Binder design against ribosomal RNA large subunit methyltransferase M

The target is ribosomal RNA large subunit methyltransferase M from Colwellia psychrerythraea.

Target sequence: MTSIVLFCRPGFEKECGAEIQEKAAWNEMYGYLELKINQGLVFFHLHESAHGEALMNKLPLKRLIFARQWFVTVTDKIDLPDYNRVEAITEALGNDWQYSDLRMEMADDNDGKSLSKFCRKLSVPLRQALRKNKVLTQKGNNSADDPEGAILHALFLSGQEVILGFSLARNSSPHVMGIPRLKFPSASPSRSTLKLDEAFLHFIPRDEWDERLTSGMNAVDLGSAPGGWTYQLVRRGMMVTAIDNGLMAESLMETGQVKHKMMDGFKYVPLKQNVYWLVCDMIEKPQRVAKLMSEWLLHGHCKEAMFNLKLPMKGRYQQVTNDLQTIKDAFTKHNVKYELYAKHLYYDREEVTVHARLLSPAPLRAKE

Starting minibinder sequence: MEGLSEEERRRLRDFMEEALYEFFREQSDAEELEELFWEFLRARHTGSLDVLVALVEAHPELAAHLREFARRRS

The two are predicted to dock like this:
Amino acid sequence: MTSIVLFCRPGFEKECGAEIQEKAAWNEMYGYLELKINQGLVFFHLHESAHGEALMNKLPLKRLIFARQWFVTVTDKIDLPDYNRVEAITEALGNDWQYSDLRMEMADDNDGKSLSKFCRKLSVPLRQALRKNKVLTQKGNNSADDPEGAILHALFLSGQEVILGFSLARNSSPHVMGIPRLKFPSASPSRSTLKLDEAFLHFIPRDEWDERLTSGMNAVDLGSAPGGWTYQLVRRGMMVTAIDNGLMAESLMETGQVKHKMMDGFKYVPLKQNVYWLVCDMIEKPQRVAKLMSEWLLHGHCKEAMFNLKLPMKGRYQQVTNDLQTIKDAFTKHNVKYELYAKHLYYDREEVTVHARLLSPAPLRAKE
Amino acid sequence: MEGLSEEERRRLRDFMEEALYEFFREQSDAEELEELFWEFLRARHTGSLDVLVALVEAHPELAAHLREFARRRS
């Protein structure tokens, strides 16, 4: 049986499952779900085995909002002996395919975390054996050198149970389990800073950072206090107008890079057409935020927007789909080309992060 | 709570946030809790332990859940 395995935040398996089932059906590929509730794992069991590779090729992971990482199974669950685990894995995998890298993965829960040391210890002899069998290339583990390569995934359900599969390097997360291990900067006034740090890493290609995350840019942070998102802009050398009725951290104000305006973020209109980045983490109804973001872009008040849409207690996938559709409809009405992507990032909680920008000139006049 | 270090305050804040997230996830169908959920999101956004404590103290159901959450982890 061929399945798609998807990694999500524990507690969002229903959303991740609904999404893969819906988007696979858009490609006429059907299956049934097995949700590992609170483990952050979803199995989408395909009715036709050939659809596993076909989905991996056709459906971009970046279009899946609630999935962090995924792979196509090549084995059923393997029961591992107490000894010779490496041999059991290599025998089950065979020699038919060559992979450019290996991911040792586990569930994102307390039981999965206990496997971390086991996976690290097993990884060394497993990589060695796979290289000897020519199943893993002799090159290093840098999948960035072969974007057309396949990545081998080993998902350990326990010390005695593993599932093997593959993803395409160009269509998978570069991070094990899709989890970027970011360090909290002690200089930031808020842990919310990790959300924007991850967002820039996820949405903006690294080779475009010099052009799109440039020192000297002007930025606006709506709902900025105490300044976790402002910190990420300041540390990149940007000049920030921070809009919040709450107080900004003194350390940020002391940089001389921040102008704080105590007002409602929904009422602020920039005086000049010189803002590159708009960022917004306001705690407001997501439909209001989505409309505000699209208006900023359509009126040319910013070049790019990075923002959160808060999720309700129920109907979370439908709500985010509706909010994104509102933005798409506004852009389509004005015949602009655009980028619009959303992801439930690792550091997100009851929210998704959205990136939007126009690829055409802004069609509406600046507001006064 | 005046005797807590910034690191101790941060750990306690994280602990309370996890407990309250669990509360709302377990009752995701309870429409009457929607406004309380938005209050929690606003309180969490402040980054203030004192604001979270005030919220929990104002709502017996949150206080009860926090005590049970703590008991399971002792």

All structures here, and all gains or losses in binding, are computed predictions that no experiment has checked.

1. Q: What happens when Arg25, in the binder's first helix, is changed to Tyr?

A: Predicted binding is about the same, and the starting design remains the parent sequence. Arg25 rests against target Gly11 and forms a salt bridge with target Glu350, whereas Tyr only grazes target Arg316. Binder Phe37 also loses touch with that glutamate, while binder Ser28 gains contact with target Met313. Either the new contact offsets the losses or the salt bridge contributes little.

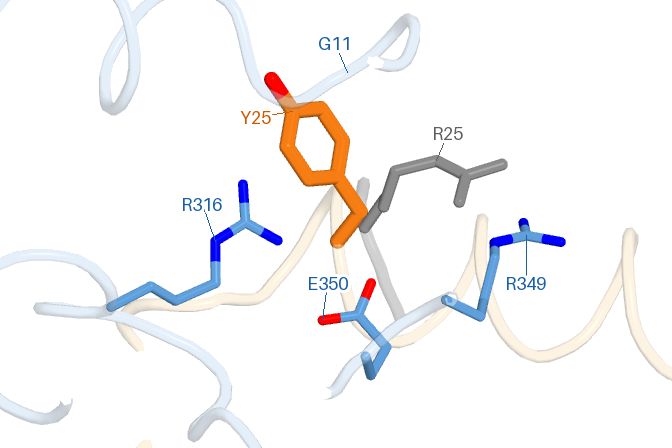
Arg25 to Tyr near target Gly11, Arg316, Arg349 and Glu350, with the old side chain in gray, the new one in orange and target residues in blue. The close-ups each come from a single predicted structure, whose polar contacts are dashed; only those that persist from model to model count as bonds in the text.

2. Q: How does the binder fare with Phe24 to Tyr, also in the first helix?

A: The variant is a poorer predicted binder and is dropped. Phe24 lies against Met313, a hydrophobic residue in a target loop. Tyr adds only a hydroxyl, which may be hard to accommodate in a nonpolar contact. The variant cannot be placed reliably on the target, however, so no contacts are available to support that idea.

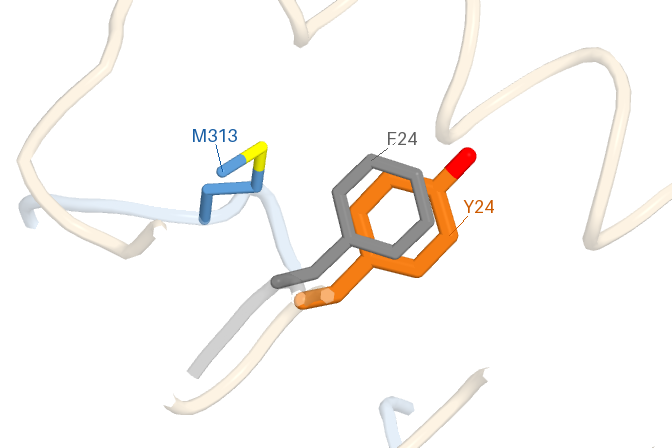
Phe24 to Tyr beside target Met313.

3. Q: What is the effect of Arg42 to Ile in the binder's second helix?

A: This design scores below the parent sequence, so Arg42 stays. Both side chains pack against target Ile283, and the contacts do not explain the difference. The long, flexible stem of Arg may fit this surface better than the short, branched Ile.

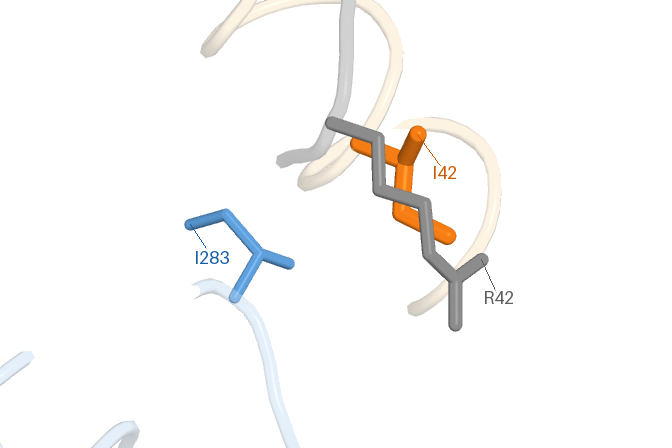
Arg42 to Ile beside target Ile283.

4. Q: Does Glu31 to Asn, in the binder's second helix, alter predicted binding?

A: It makes no appreciable difference, and Glu31 is retained. The salt bridge from Glu31 to target Lys314 becomes a hydrogen bond from Asn to the same lysine. A neutral polar partner appears to serve about as well as a charged one here.

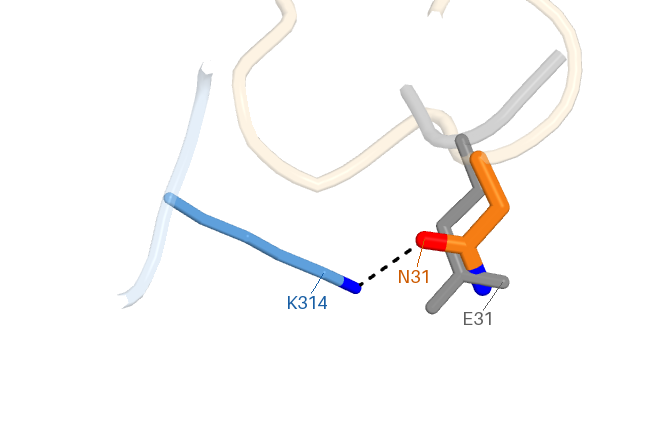
Glu31 to Asn beside target Lys314.

5. Q: What follows from Phe37 to His in the binder's second helix?

A: Predicted binding is stronger, and this variant becomes the parent sequence. Phe37 contacts target Pro312, Met313 and Glu350, and His keeps the methionine and glutamate contacts. Nearby, binder Leu41 now meets target Glu350, while binder Arg44 forms a salt bridge with it and is no longer close to the like charge of target Lys195. A smaller, polar ring probably suits this acidic neighbor better, and the gain may come partly through the surrounding residues.

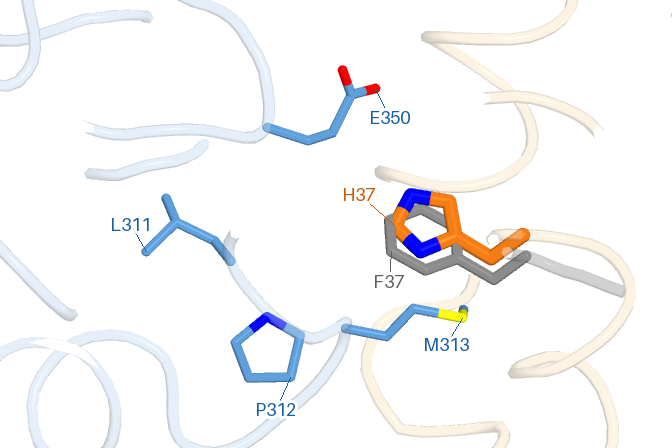
Phe37 to His among target Leu311, Pro312, Met313 and Glu350.

6. Q: With His37 in place, how does Arg44 to Tyr in the same helix perform?

A: It scores far below the parent sequence and is discarded. In the parent, Arg44 forms salt bridges with target Glu350 and Glu351, whereas Tyr makes no lasting contact with the target. Removing a positive charge from this acidic patch is the likely cost.

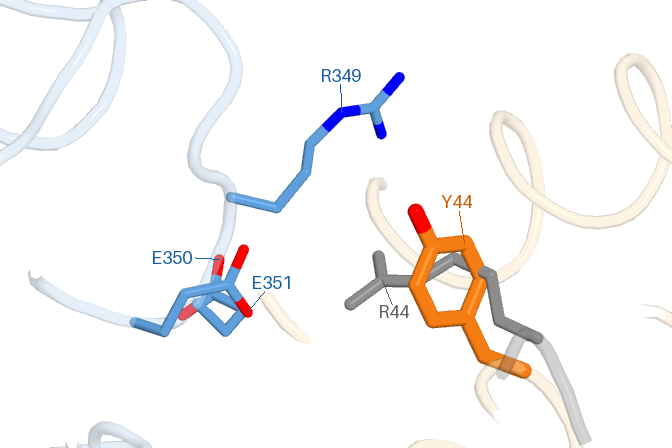
Arg44 to Tyr near target Arg349, Glu350 and Glu351.

7. Q: What does His45 to Lys, in the binder's second helix, do?

A: The replacement is computed to be favorable and joins the parent sequence. His45 packs on target Ile283. Lys preserves that contact, reaches target Asp281 and donates a hydrogen bond to the backbone of target Gly223. Its shape plausibly explains the gain, with a hydrocarbon stem to lie along the isoleucine and a charged tip to meet polar groups beyond it.

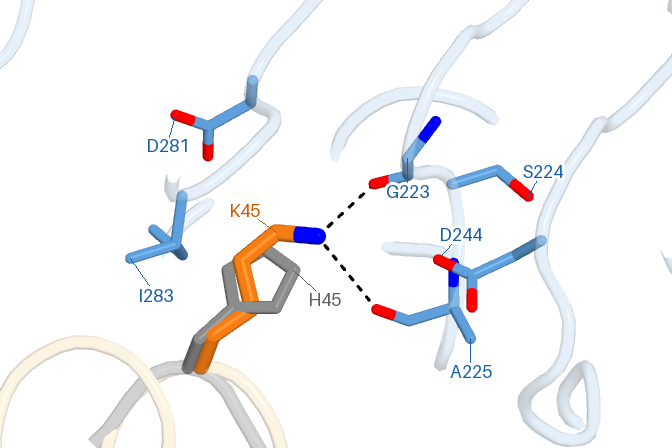
His45 to Lys among target Gly223, Ser224, Ala225, Asp244, Asp281 and Ile283.

8. Q: What results from combining Glu18 to Asp in the binder's first helix, Asp29 to Glu in the following loop, His37 to Lys in the second helix and His59 to Asn in a later loop?

A: The combination is a better predicted binder, and all four replacements are carried forward. Asp18 keeps the salt bridge that Glu made with target Arg349 and adds one with target Arg191. Where Asp29 only brushed target Lys314, Glu29 forms a backbone-to-backbone hydrogen bond with target Met313. Lys37 retains the packing of His against target Met313 and Glu350, adding a salt bridge to the glutamate and a hydrogen bond to the backbone of target Leu311. Neither residue at position 59 makes steady contact.

Elsewhere, binder Asp14 pairs with target Arg191, and binder Arg25 hydrogen bonds to target Asn38. Binder Leu41 and Arg44 lose their contacts with target Glu350, and Arg44 also leaves the vicinity of target Arg349. Improved charge pairing is a reasonable explanation, but no single replacement can be credited.

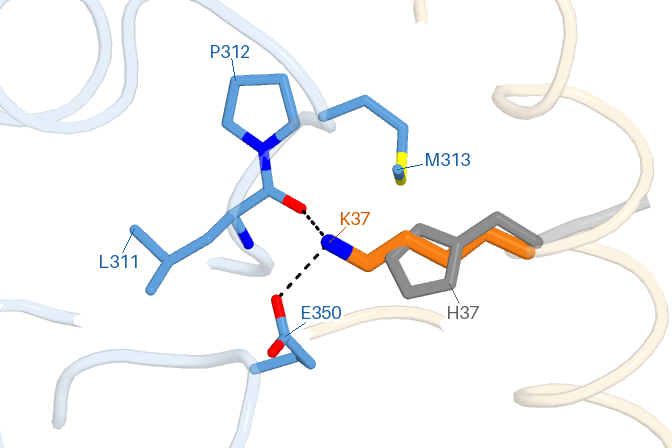
His37 to Lys among target Leu311, Pro312, Met313 and Glu350.

9. Q: How does Arg42 to Ile behave in this updated parent sequence?

A: Predicted binding is much weaker, so Arg42 is again kept. Ile now scarcely reaches target Ile283, against which Arg packs. Other contacts also disappear: the salt bridge from binder Asp14 to target Arg191, the hydrogen bond from binder Arg25 to target Asn38, and the packing of binder Trp38 on target Pro286. Such scattered losses suggest that the long side chain helps seat the whole binder.

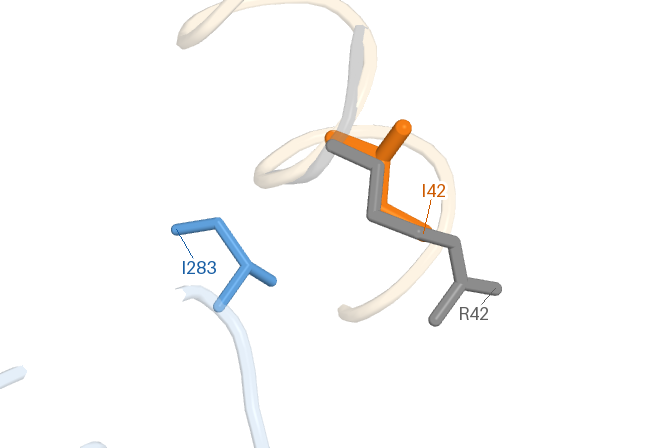
Arg42 to Ile beside target Ile283.

10. Q: What happens with Gln27 to Asn in the binder's first helix, Ala30 to Asp in the loop, and Lys37 to Leu and Arg44 to Ala in the second helix?

A: Together they are computed to be strongly unfavorable, and none is kept. Positions 27 and 30 only skim target Met313, before and after. Leu37 still packs on that methionine but loses the lysine's contacts with target Glu350 and the backbone of target Leu311. Ala44 makes no steady contact, whereas Arg44 sat near the like charge of target Lys195. Binder Glu31 gains a salt bridge with target Lys314, but the hydrogen bonds from binder Arg25 and Glu29 vanish. The loss of Lys37 is a plausible cause, though this trial does not isolate it.

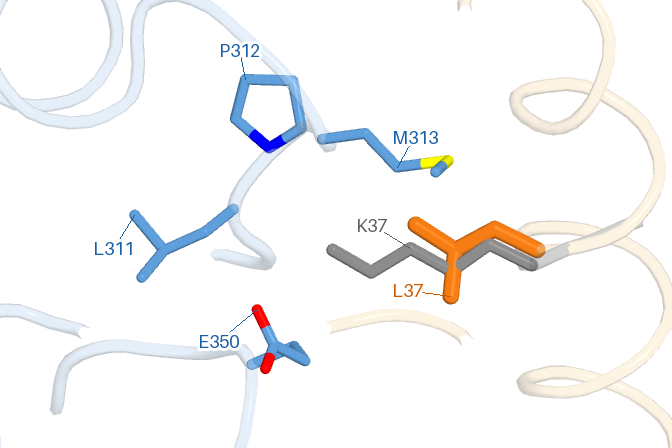
Lys37 to Leu among target Leu311, Pro312, Met313 and Glu350.

11. Q: How does the binder respond to Arg13 to Gln in the first helix, Glu29 to Gln in the loop, and Lys37 to Glu and Arg44 to Ala in the second helix?

A: This is a far poorer predicted binder, and the parent sequence stands. In the parent, Arg13 lightly touches target Pro189, Glu29 bonds to the backbone of target Met313, Lys37 pairs with target Glu350, and Arg44 lies near target Lys195. The variant's position on the target is too uncertain to assign new contacts. Glu37 could be repelled by target Glu350, but the other replacements may contribute, including Ala44, which was also present in trial 10.

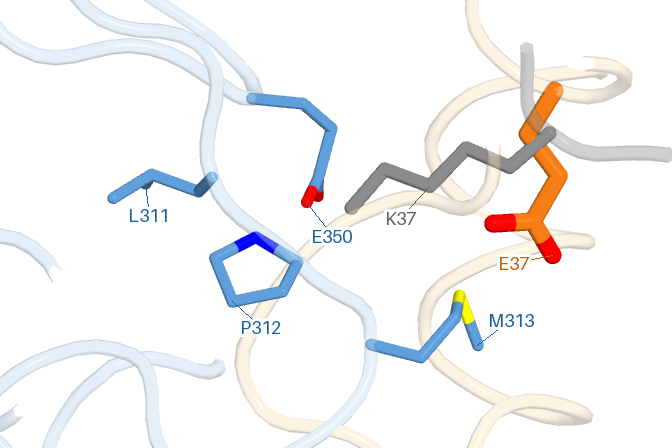
Lys37 to Glu, with the variant laid onto the parent's pose, among target Leu311, Pro312, Met313 and Glu350.

12. Q: What is the effect of Asp14 to Asn in the binder's first helix?

A: The two designs score about level, and Asp14 stays. Asp engages target Arg191 through packing, a backbone hydrogen bond and a salt bridge. The similarly shaped Asn keeps the packing and backbone bond and exchanges the salt bridge for a hydrogen bond, so the charge itself seems dispensable.

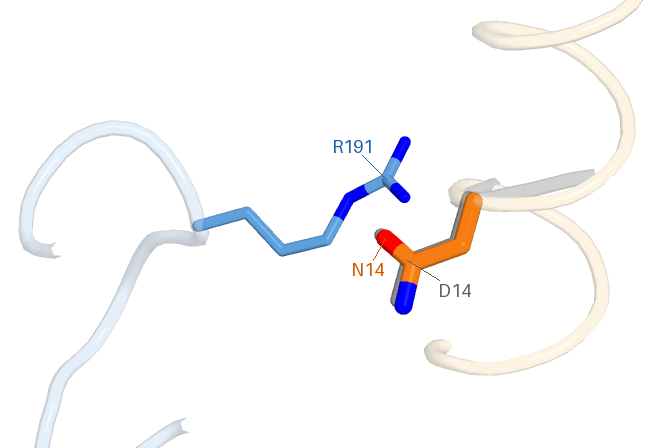
Asp14 to Asn beside target Arg191.

13. Q: What about Asp14 to Leu at the same binder position?

A: Predicted binding becomes much weaker, and Leu is not adopted. It still packs against target Arg191, but the salt bridge and backbone hydrogen bond are gone. Taken with the Asn result, this suggests that the arginine needs a hydrogen-bonding partner, whether charged or neutral.

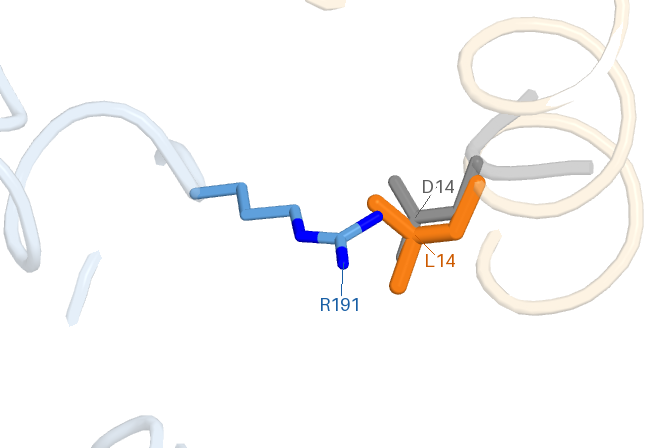
Asp14 to Leu beside target Arg191.

14. Q: How does Phe24 to Met, in the binder's first helix, compare with the parent sequence?

A: It scores below the parent, so Phe24 remains. Phe packs against target Met313, while the flexible Met makes only glancing contact. Since Tyr also fared worse, the site appears to prefer a flat, wholly nonpolar ring.

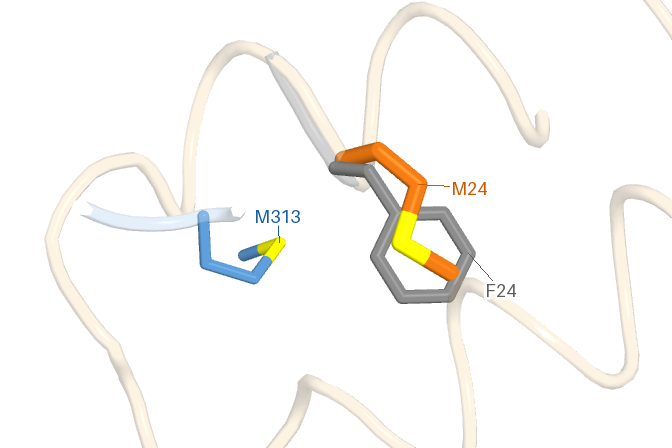
Phe24 to Met beside target Met313.

The best design overall comes from trial 8. It is a far better predicted binder than the start, with a confidently modelled interface, and it carries Glu18 to Asp, Asp29 to Glu, Phe37 to Lys, His45 to Lys and His59 to Asn.

Final sequence: MEGLSEEERRRLRDFMEDALYEFFREQSEAEELEELKWEFLRARKTGSLDVLVALVEANPELAAHLREFARRRS

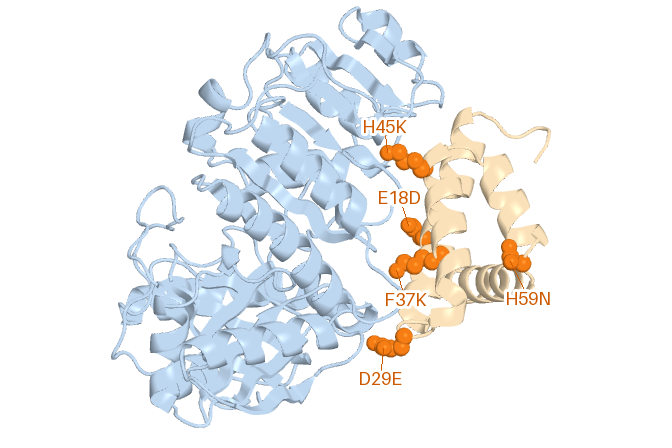
The final complex, with the target in pale blue, the binder in pale orange and side chains that differ from the start as orange spheres.

Along the binder's first helix, the predictions favor acidic or polar side chains facing target Arg191 and Arg349: Asp or Asn at 14, with Glu17 and Asp18 alongside. Binder Tyr21 rests on target Arg349 and Glu350, while binder Phe24 and Leu33 cover target Met313. In the second helix, Trp38 spans target Ile283 to Pro286 and Lys310, although it, like Glu17, Tyr21 and Leu33, was never varied.

The rest of that helix is best served in the models by long, positively charged side chains. Arg42 and Lys45 lie along target Ile283, with the lysine reaching the backbone of target Gly223 and Asp281. At 37, His is favored over Phe, and the best design uses Lys to pair with target Glu350. Arg44 is worth keeping, although its partners vary between models. Binder positions 25 and 31 tolerate the replacements tried. The predictions argue against Leu at 14, Tyr or Met at 24, Ile at 42 and Tyr at 44, and, less certainly because they appeared only in combinations, against Leu or Glu at 37 and Ala at 44.